# Varying an antibody against ArsR1

ArsR1 is an arsenic resistance transcriptional regulator from Pseudomonas putida. The site considered here is a charge-rich surface of helices, strands and connecting loops, and the binder is an antibody Fv.

Target: MAVRAFPGGHMREILTPPIVFKCLADDTRARMTLLIAREGELCVCELTHALELSQPKISRHLAQLREAGILMDRRKGQWVYYRLHPEVPQWVDAMLKGVVDANQEWLSPDALRLAEMGERPQSPVACA

Starting antibody: VH: QVQLQESGPGLVKPSQTLSLTCSFSGFSTLDSPIQIGWIRQPSGKGLEWLAYISLEGGEYYNPSLKSRLTISKDTSKNQVSLKITSVTAADTAVYFCARINRGYIDYWGQGTLVTVSS VL: DIQMTQSTSSLSASVGDRVTITCRASQRVDYDLAWYQQKPGKAVKLLIYYIKKLQSGVPSRFSGSGSGTDYTLTISSLQQEDFATYFCQQSYNDPWTFGQGTKLEIK

This is the structural model for those sequences.
Amino acid sequence: MAVRAFPGGHMREILTPPIVFKCLADDTRARMTLLIAREGELCVCELTHALELSQPKISRHLAQLREAGILMDRRKGQWVYYRLHPEVPQWVDAMLKGVVDANQEWLSPDALRLAEMGERPQSPVACA
Amino acid sequence: QVQLQESGPGLVKPSQTLSLTCSFSGFSTLDSPIQIGWIRQPSGKGLEWLAYISLEGGEYYNPSLKSRLTISKDTSKNQVSLKITSVTAADTAVYFCARINRGYIDYWGQGTLVTVSS
Amino acid sequence: DIQMTQSTSSLSASVGDRVTITCRASQRVDYDLAWYQQKPGKAVKLLIYYIKKLQSGVPSRFSGSGSGTDYTLTISSLQQEDFATYFCQQSYNDPWTFGQGTKLEIK
Repeated sequence: MAVRAFPGGHMREILTPPIVFKCLADDTRARMTLLIAREGELCVCELTHALELSQPKISRHLAQLREAGILMDRRKGQWVYYRLHPEVPQWVDAMLKGVVDANQEWLSPDALRLAEMGERPQSPVACA
Repeated sequence: QVQLQESGPGLVKPSQTLSLTCSFSGFSTLDSPIQIGWIRQPSGKGLEWLAYISLEGGEYYNPSLKSRLTISKDTSKNQVSLKITSVTAADTAVYFCARINRGYIDYWGQGTLVTVSS
Repeated sequence: DIQMTQSTSSLSASVGDRVTITCRASQRVDYDLAWYQQKPGKAVKLLIYYIKKLQSGVPSRFSGSGSGTDYTLTISSLQQEDFATYFCQQSYNDPWTFGQGTKLEIK
């Protein structure tokens, strides 16, 4: 598989509208990106619980979003969390906020499962 | 729009408990993660985080003060409260309510002065 | 705890000047650095988040830069309303911490 080369490694040059729309056209990647935008940051176990998908599938989609420059991971204690990449263009940030606001009913099942998760960020065992 | 207003006692005697309340409004239209927290600034000194709480109920405390702090929310009243037990003169400060978005404060209250004095 | 140091506590400048305020973190803070403006009698105002992103409603003469442990806030052409105290803040690790502030005064 060819590795995509980007001039200078600049994040802005990666995130054109067609690239963003193509990356987010997948149901799983759209739901996880919108949940992350809504919540601020989420770990893999929170996403597997919210979306009811396997950890390998969630990890594969997170890798695609990270490589596209839409998400960024960071370590917080012993856990890895994913958040909207701080360098995304302002139009991407604004678009995601608008989509979350306008589509809360569509996200409601995922958000409810997440809210019912009893060991969220207070318990490392839940994210193990 | 977004409003944050602190209320507090103004004067508290040493060893008593300091209670602060932040009344807020305008949040229900926002799509970003929101936490509410407390920062203080002693006269001529720097700003110090005290605590913050998520709207889902997660509580976070400055470890150096954790044994004396309690943060709580009353969702029905749009209020977040902070208690500091066993106050001393070192707790004299202006106390700010803060709305937090992804670790930065996008709105600050005006601040309320609390003086600890006999 | 991550210590945030603003080595200059007070800075004098004239309207129209280019002003730079510095902030040093005791360790890396990644993107998690913000700048605030504090004026007497007014609510503290967010200027910059994620090192260099301008908050809505903040004039474009404000800009932020830096990486690793060294960060700067720049005002390209100082205006009368910009005389205030400026604080940096990290949110990379708990507890979140602030610089001690830099007061910008009229010369």

All structures and outcomes are computed, so each verdict describes predicted interface quality and is untested by experiment. Numbering is sequential along each chain. Antibody residues are marked heavy or light, and unmarked residues belong to the target.

Initially, light Y31, Y50 and K53 gather around the target's H85–V88 loop, heavy P33 rests against G40, and heavy R102 forms a salt bridge with D93. Each mutant is compared with the working design, the best so far.

1. Light Y49P, in the framework, is predicted to be strongly deleterious. The tyrosine has no steady target contact, yet with proline the antibody cannot be placed reliably. Proline restricts the backbone and removes its amide hydrogen, which may distort the neighbouring CDR-L2. The tyrosine stays.

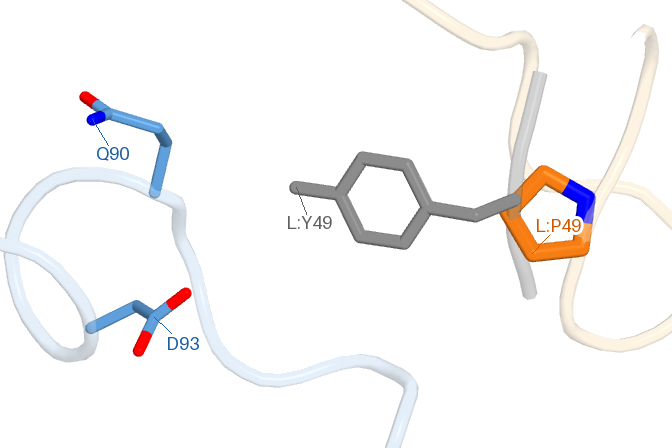
Light Y49P near Q90 and D93, with the old side chain gray, the new one orange and target residues blue. In every panel, a dashed line is a polar contact in that particular model; the text goes by what most predictions agree on, which may be fewer bonds.

2. Heavy P33A (CDR-H1), heavy E59A (CDR-H2) and light N93S (CDR-L3) together are predicted to be slightly deleterious and are dropped. Heavy A33 trades packing against G40 for a backbone hydrogen bond with R38. Heavy A59 loses a marginal contact with Q122, and light position 93 has no steady partner either way. A new salt bridge from heavy D31 to K97 apparently falls short of compensating.

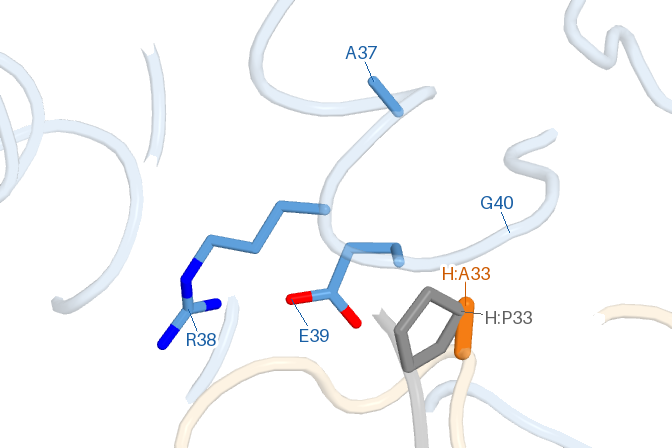
Heavy P33A beside A37, R38, E39 and G40.

3. Heavy E56R, in CDR-H2, is predicted to be slightly beneficial. The glutamate sits near the similarly negative E39, whereas arginine forms a salt bridge with it. Arginine also lies near the positive R38, which may limit the gain. This mutant becomes the working design.

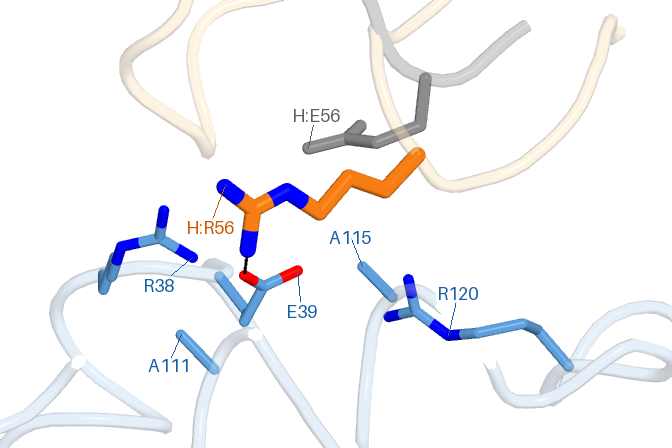
Heavy E56R with R38 and E39.

4. For light K53W, in CDR-L2, the prediction is neutral. Lysine hydrogen-bonds to the backbone of P86 and V88, while tryptophan keeps the P86 bond and lies against P89 and Q90. The antibody shifts, losing the heavy R56 salt bridge and light Y31's hydrogen bond to E87. Gains and losses seem to cancel, and lysine remains.

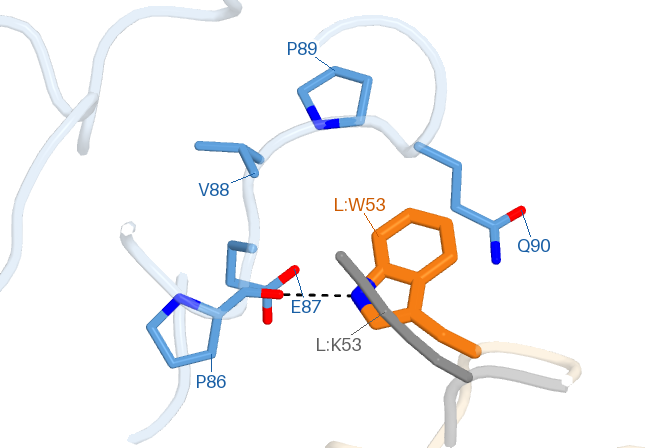
Light K53W along the stretch from P86 to Q90.

5. Heavy P33R, in CDR-H1, is predicted to be neutral. Proline nestles against R38, E39 and G40. Arginine retains the E39 and G40 contacts and hydrogen-bonds to the A37 backbone, but approaches the positive K97, while heavy R56 loses its salt bridge. These effects may offset each other, and the working design is unchanged.

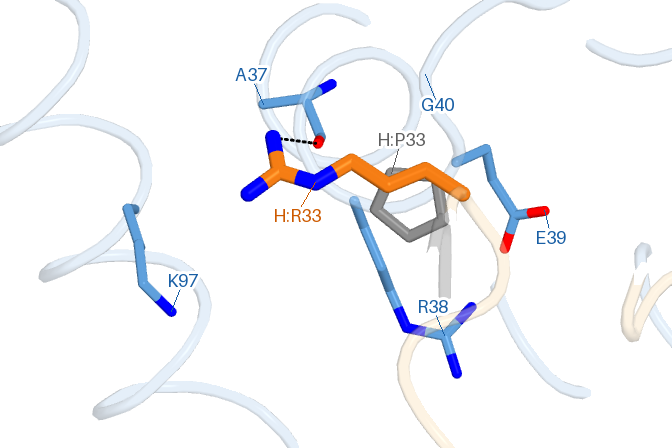
Heavy P33R with A37 to G40 and K97.

6. Combining heavy L30D (CDR-H1) with heavy N101Y and G103R (CDR-H3) is predicted to be beneficial. Neither original CDR-H3 residue has a steady partner. In a shifted pose, heavy Y101 hydrogen-bonds to D93 and packs against D93 and K97, while heavy R103 sits near the like-charged R74 and R83. Heavy position 30 merely grazes R38 before and Q104 after. The tyrosine's reach and hydroxyl offer a plausible explanation, but its effect is not isolated. All three mutations are carried forward.

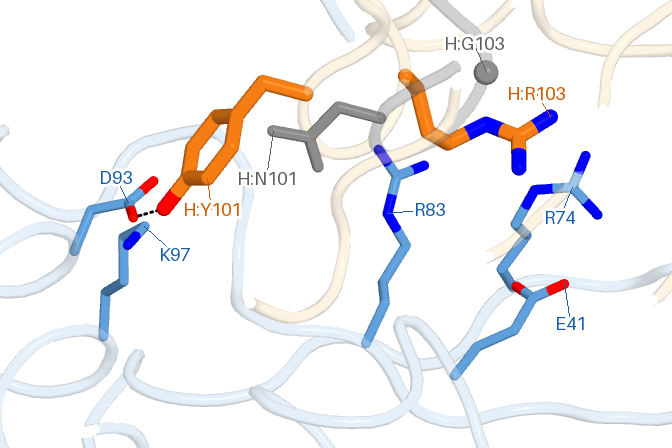
Heavy G103R and N101Y with E41, R74, R83, D93 and K97.

7. Light D30Y and Y31W (CDR-L1) with light Y50L (CDR-L2) are predicted to be strongly deleterious. In the working design, light D30 has no steady contact, but light Y31 lies against M72, H85, P86 and E87 and hydrogen-bonds to E87, and light Y50 rests on P86. The mutant has no dependable pose, perhaps because this aromatic fit is disturbed, and is set aside.

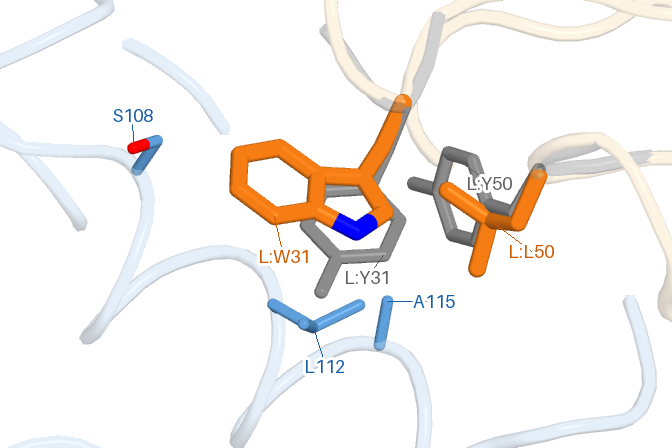
Light Y31W and Y50L near S108, L112 and A115, with the old antibody laid onto the new pose.

8. With light D30F and Y31M (CDR-L1) plus light I51S (CDR-L2), the predicted effect is strongly deleterious. The antibody sits differently: light M31 meets L112 instead of the patch around P86, and light F30 contacts E105 and S108. Light position 51 has no steady partner before or after. Losing the tyrosine may remove an anchor. None of these mutations is kept.

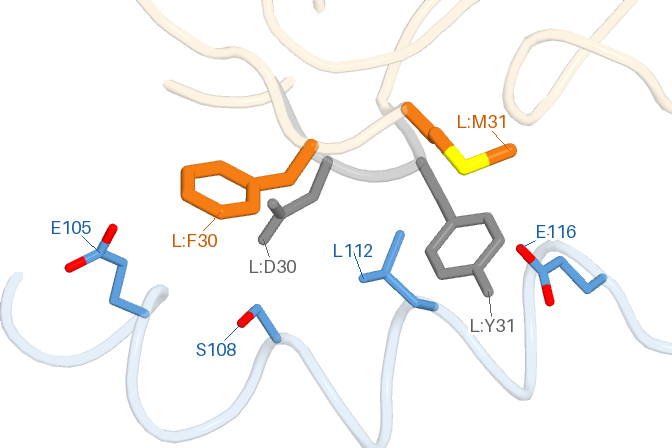
Light Y31M and D30F near E105, S108 and L112, with the old antibody laid onto the new pose.

9. The mutant carrying light D30G (CDR-L1), K53R (CDR-L2) and Y92F (CDR-L3) is predicted to be strongly deleterious and is discarded. Beforehand, light K53 engages P86 to V88, and the light Y92 backbone hydrogen-bonds to R74. Afterwards no reliable pose emerges, so contacts cannot explain the result. Glycine might make CDR-L1 too flexible.

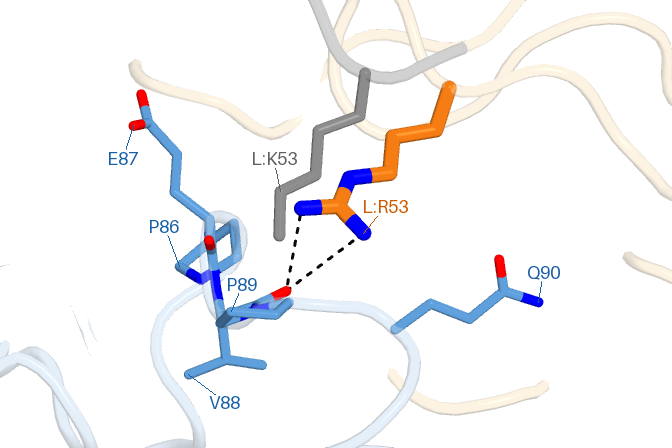
Light K53R beside P86 to Q90.

10. Heavy R56L (CDR-H2), together with light K53R and Y92F, is predicted to be deleterious. The light replacements largely preserve their contacts, though light R53 adds a bond to the E87 backbone and nears the positive R4. Heavy L56 only brushes R38 and E39, and heavy D31 loses its salt bridge with K97. Poorer charge pairing may be responsible. The working design stands.

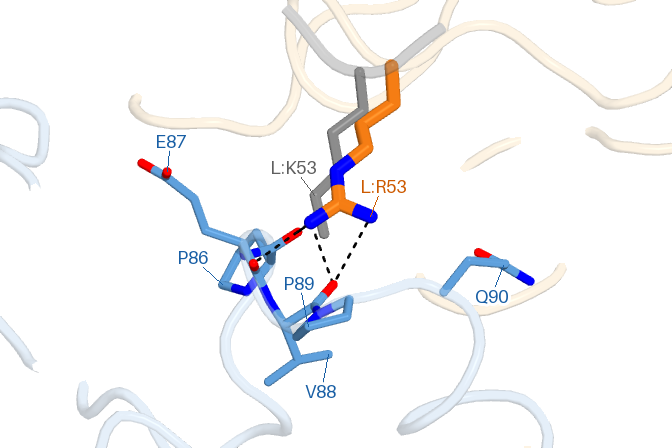
Light K53R with P86, E87 and V88.

11. Pairing heavy Y60E (CDR-H2) with light D94E (CDR-L3) is predicted to be beneficial. Neither original residue steadily touches the target. Heavy E60 now forms a salt bridge with K76, light E94 just reaches R74 and K76, and heavy P33 regains packing against G40. Glutamate's charge and length probably suit this basic strand, though the individual contributions are unresolved. Both join the working design.

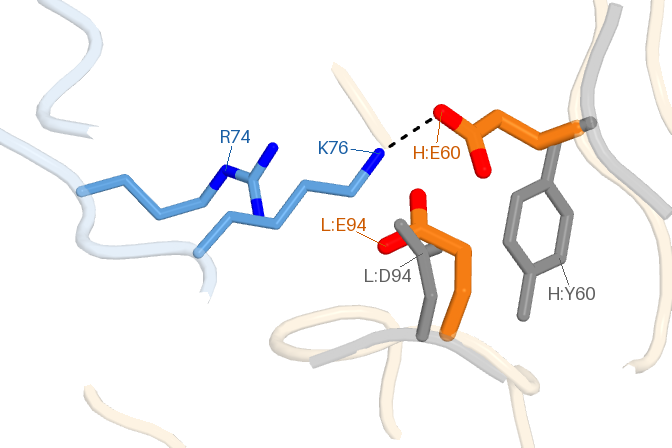
Heavy Y60E and light D94E near R74 and K76, with the old antibody laid onto the new pose.

12. Heavy Y101H (CDR-H3) with light Y92W (CDR-L3) is predicted to be deleterious. Light W92 keeps the tyrosine's packing and backbone bond with R74. The shorter heavy H101 loses the hydrogen bond to D93, and heavy R102 loses its bond to the A37 backbone, suggesting that the cost lies in CDR-H3. Both tyrosines are retained.

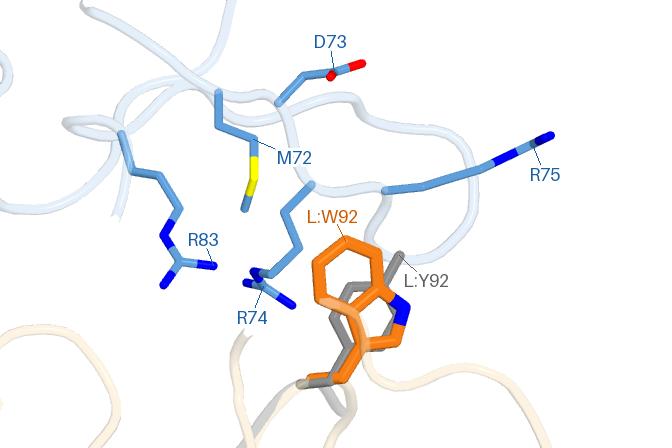
Light Y92W among M72 to R75 and R83.

13. For heavy P33K (CDR-H1), heavy R103D (CDR-H3) and light Y31W (CDR-L1), the prediction is strongly deleterious. Heavy D103 exchanges the arginine's salt bridge with E41 for bridges to R74 and R83, but puts negative charge near E41. Heavy K33 keeps G40 packing and bonds to the R38 backbone, while light W31 adds P7 and G8 to the tyrosine's contacts. However, the pose shifts, breaking the links from heavy E60 to K76 and heavy Y101 to D93. These losses may outweigh the local gains, and the mutant is dropped.

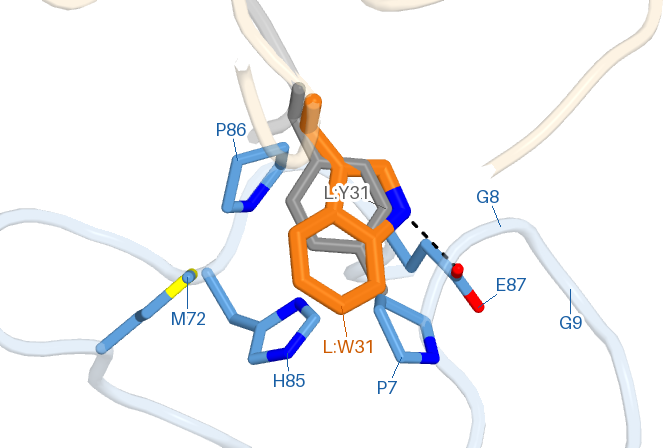
Light Y31W with P7, G8, M72 and H85 to E87.

14. Heavy S32W and P33W, both in CDR-H1, are predicted to be strongly deleterious. Heavy W32 presses against R38, which serine only skims, and heavy W33 leaves R38–G40 for K97 and V100. The antibody shifts and heavy E60 loses its salt bridge, suggesting too much bulk for the existing fit. Neither mutation is adopted.

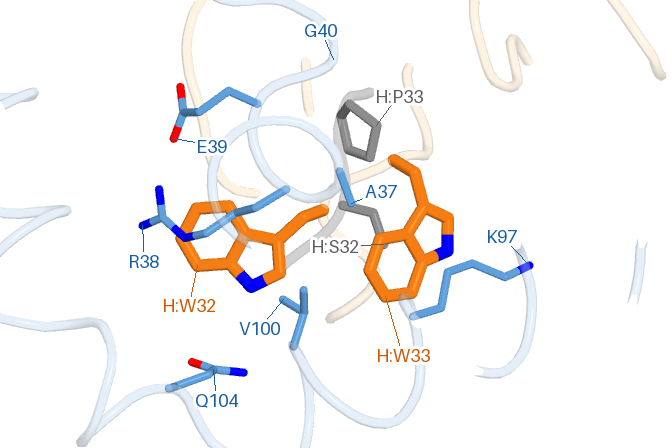
Heavy P33W and S32W with A37 to G40, K97 and V100.

The best design overall is mutant 11, which carries heavy L30D, E56R, Y60E, N101Y and G103R, plus light D94E. Its interface is confidently modelled and predicted to be far better than the starting one.

Final antibody: VH: QVQLQESGPGLVKPSQTLSLTCSFSGFSTDDSPIQIGWIRQPSGKGLEWLAYISLRGGEEYNPSLKSRLTISKDTSKNQVSLKITSVTAADTAVYFCARIYRRYIDYWGQGTLVTVSS VL: DIQMTQSTSSLSASVGDRVTITCRASQRVDYDLAWYQQKPGKAVKLLIYYIKKLQSGVPSRFSGSGSGTDYTLTISSLQQEDFATYFCQQSYNEPWTFGQGTKLEIK

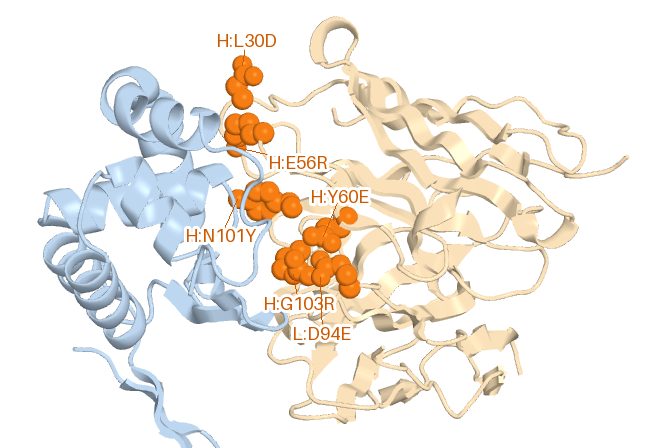
The final complex, with the target pale blue, the antibody pale orange and side chains that differ from the start as orange spheres.

Against this target, the predictions favor a light chain that fits around the H85–V88 loop, with tyrosines at light 31 and 50 and a backbone hydrogen-bond partner such as light K53. Light Y92 adds aromatic packing against R74. On the heavy chain, they favor compact heavy P33 against R38–G40, although arginine is tolerated there, and heavy Y101 reaching D93.

They also favor matching charge patch by patch. Acidic heavy D31, heavy E60 and light D32 face K97, K76 and R83 respectively, while heavy R56, R102 and R103 face E39, D93 and E41. They argue against proline at light 49, paired tryptophans at heavy 32 and 33, and the tested combinations that replace light D30 or Y31. Extra local contacts appear to be of little help when they displace established ones.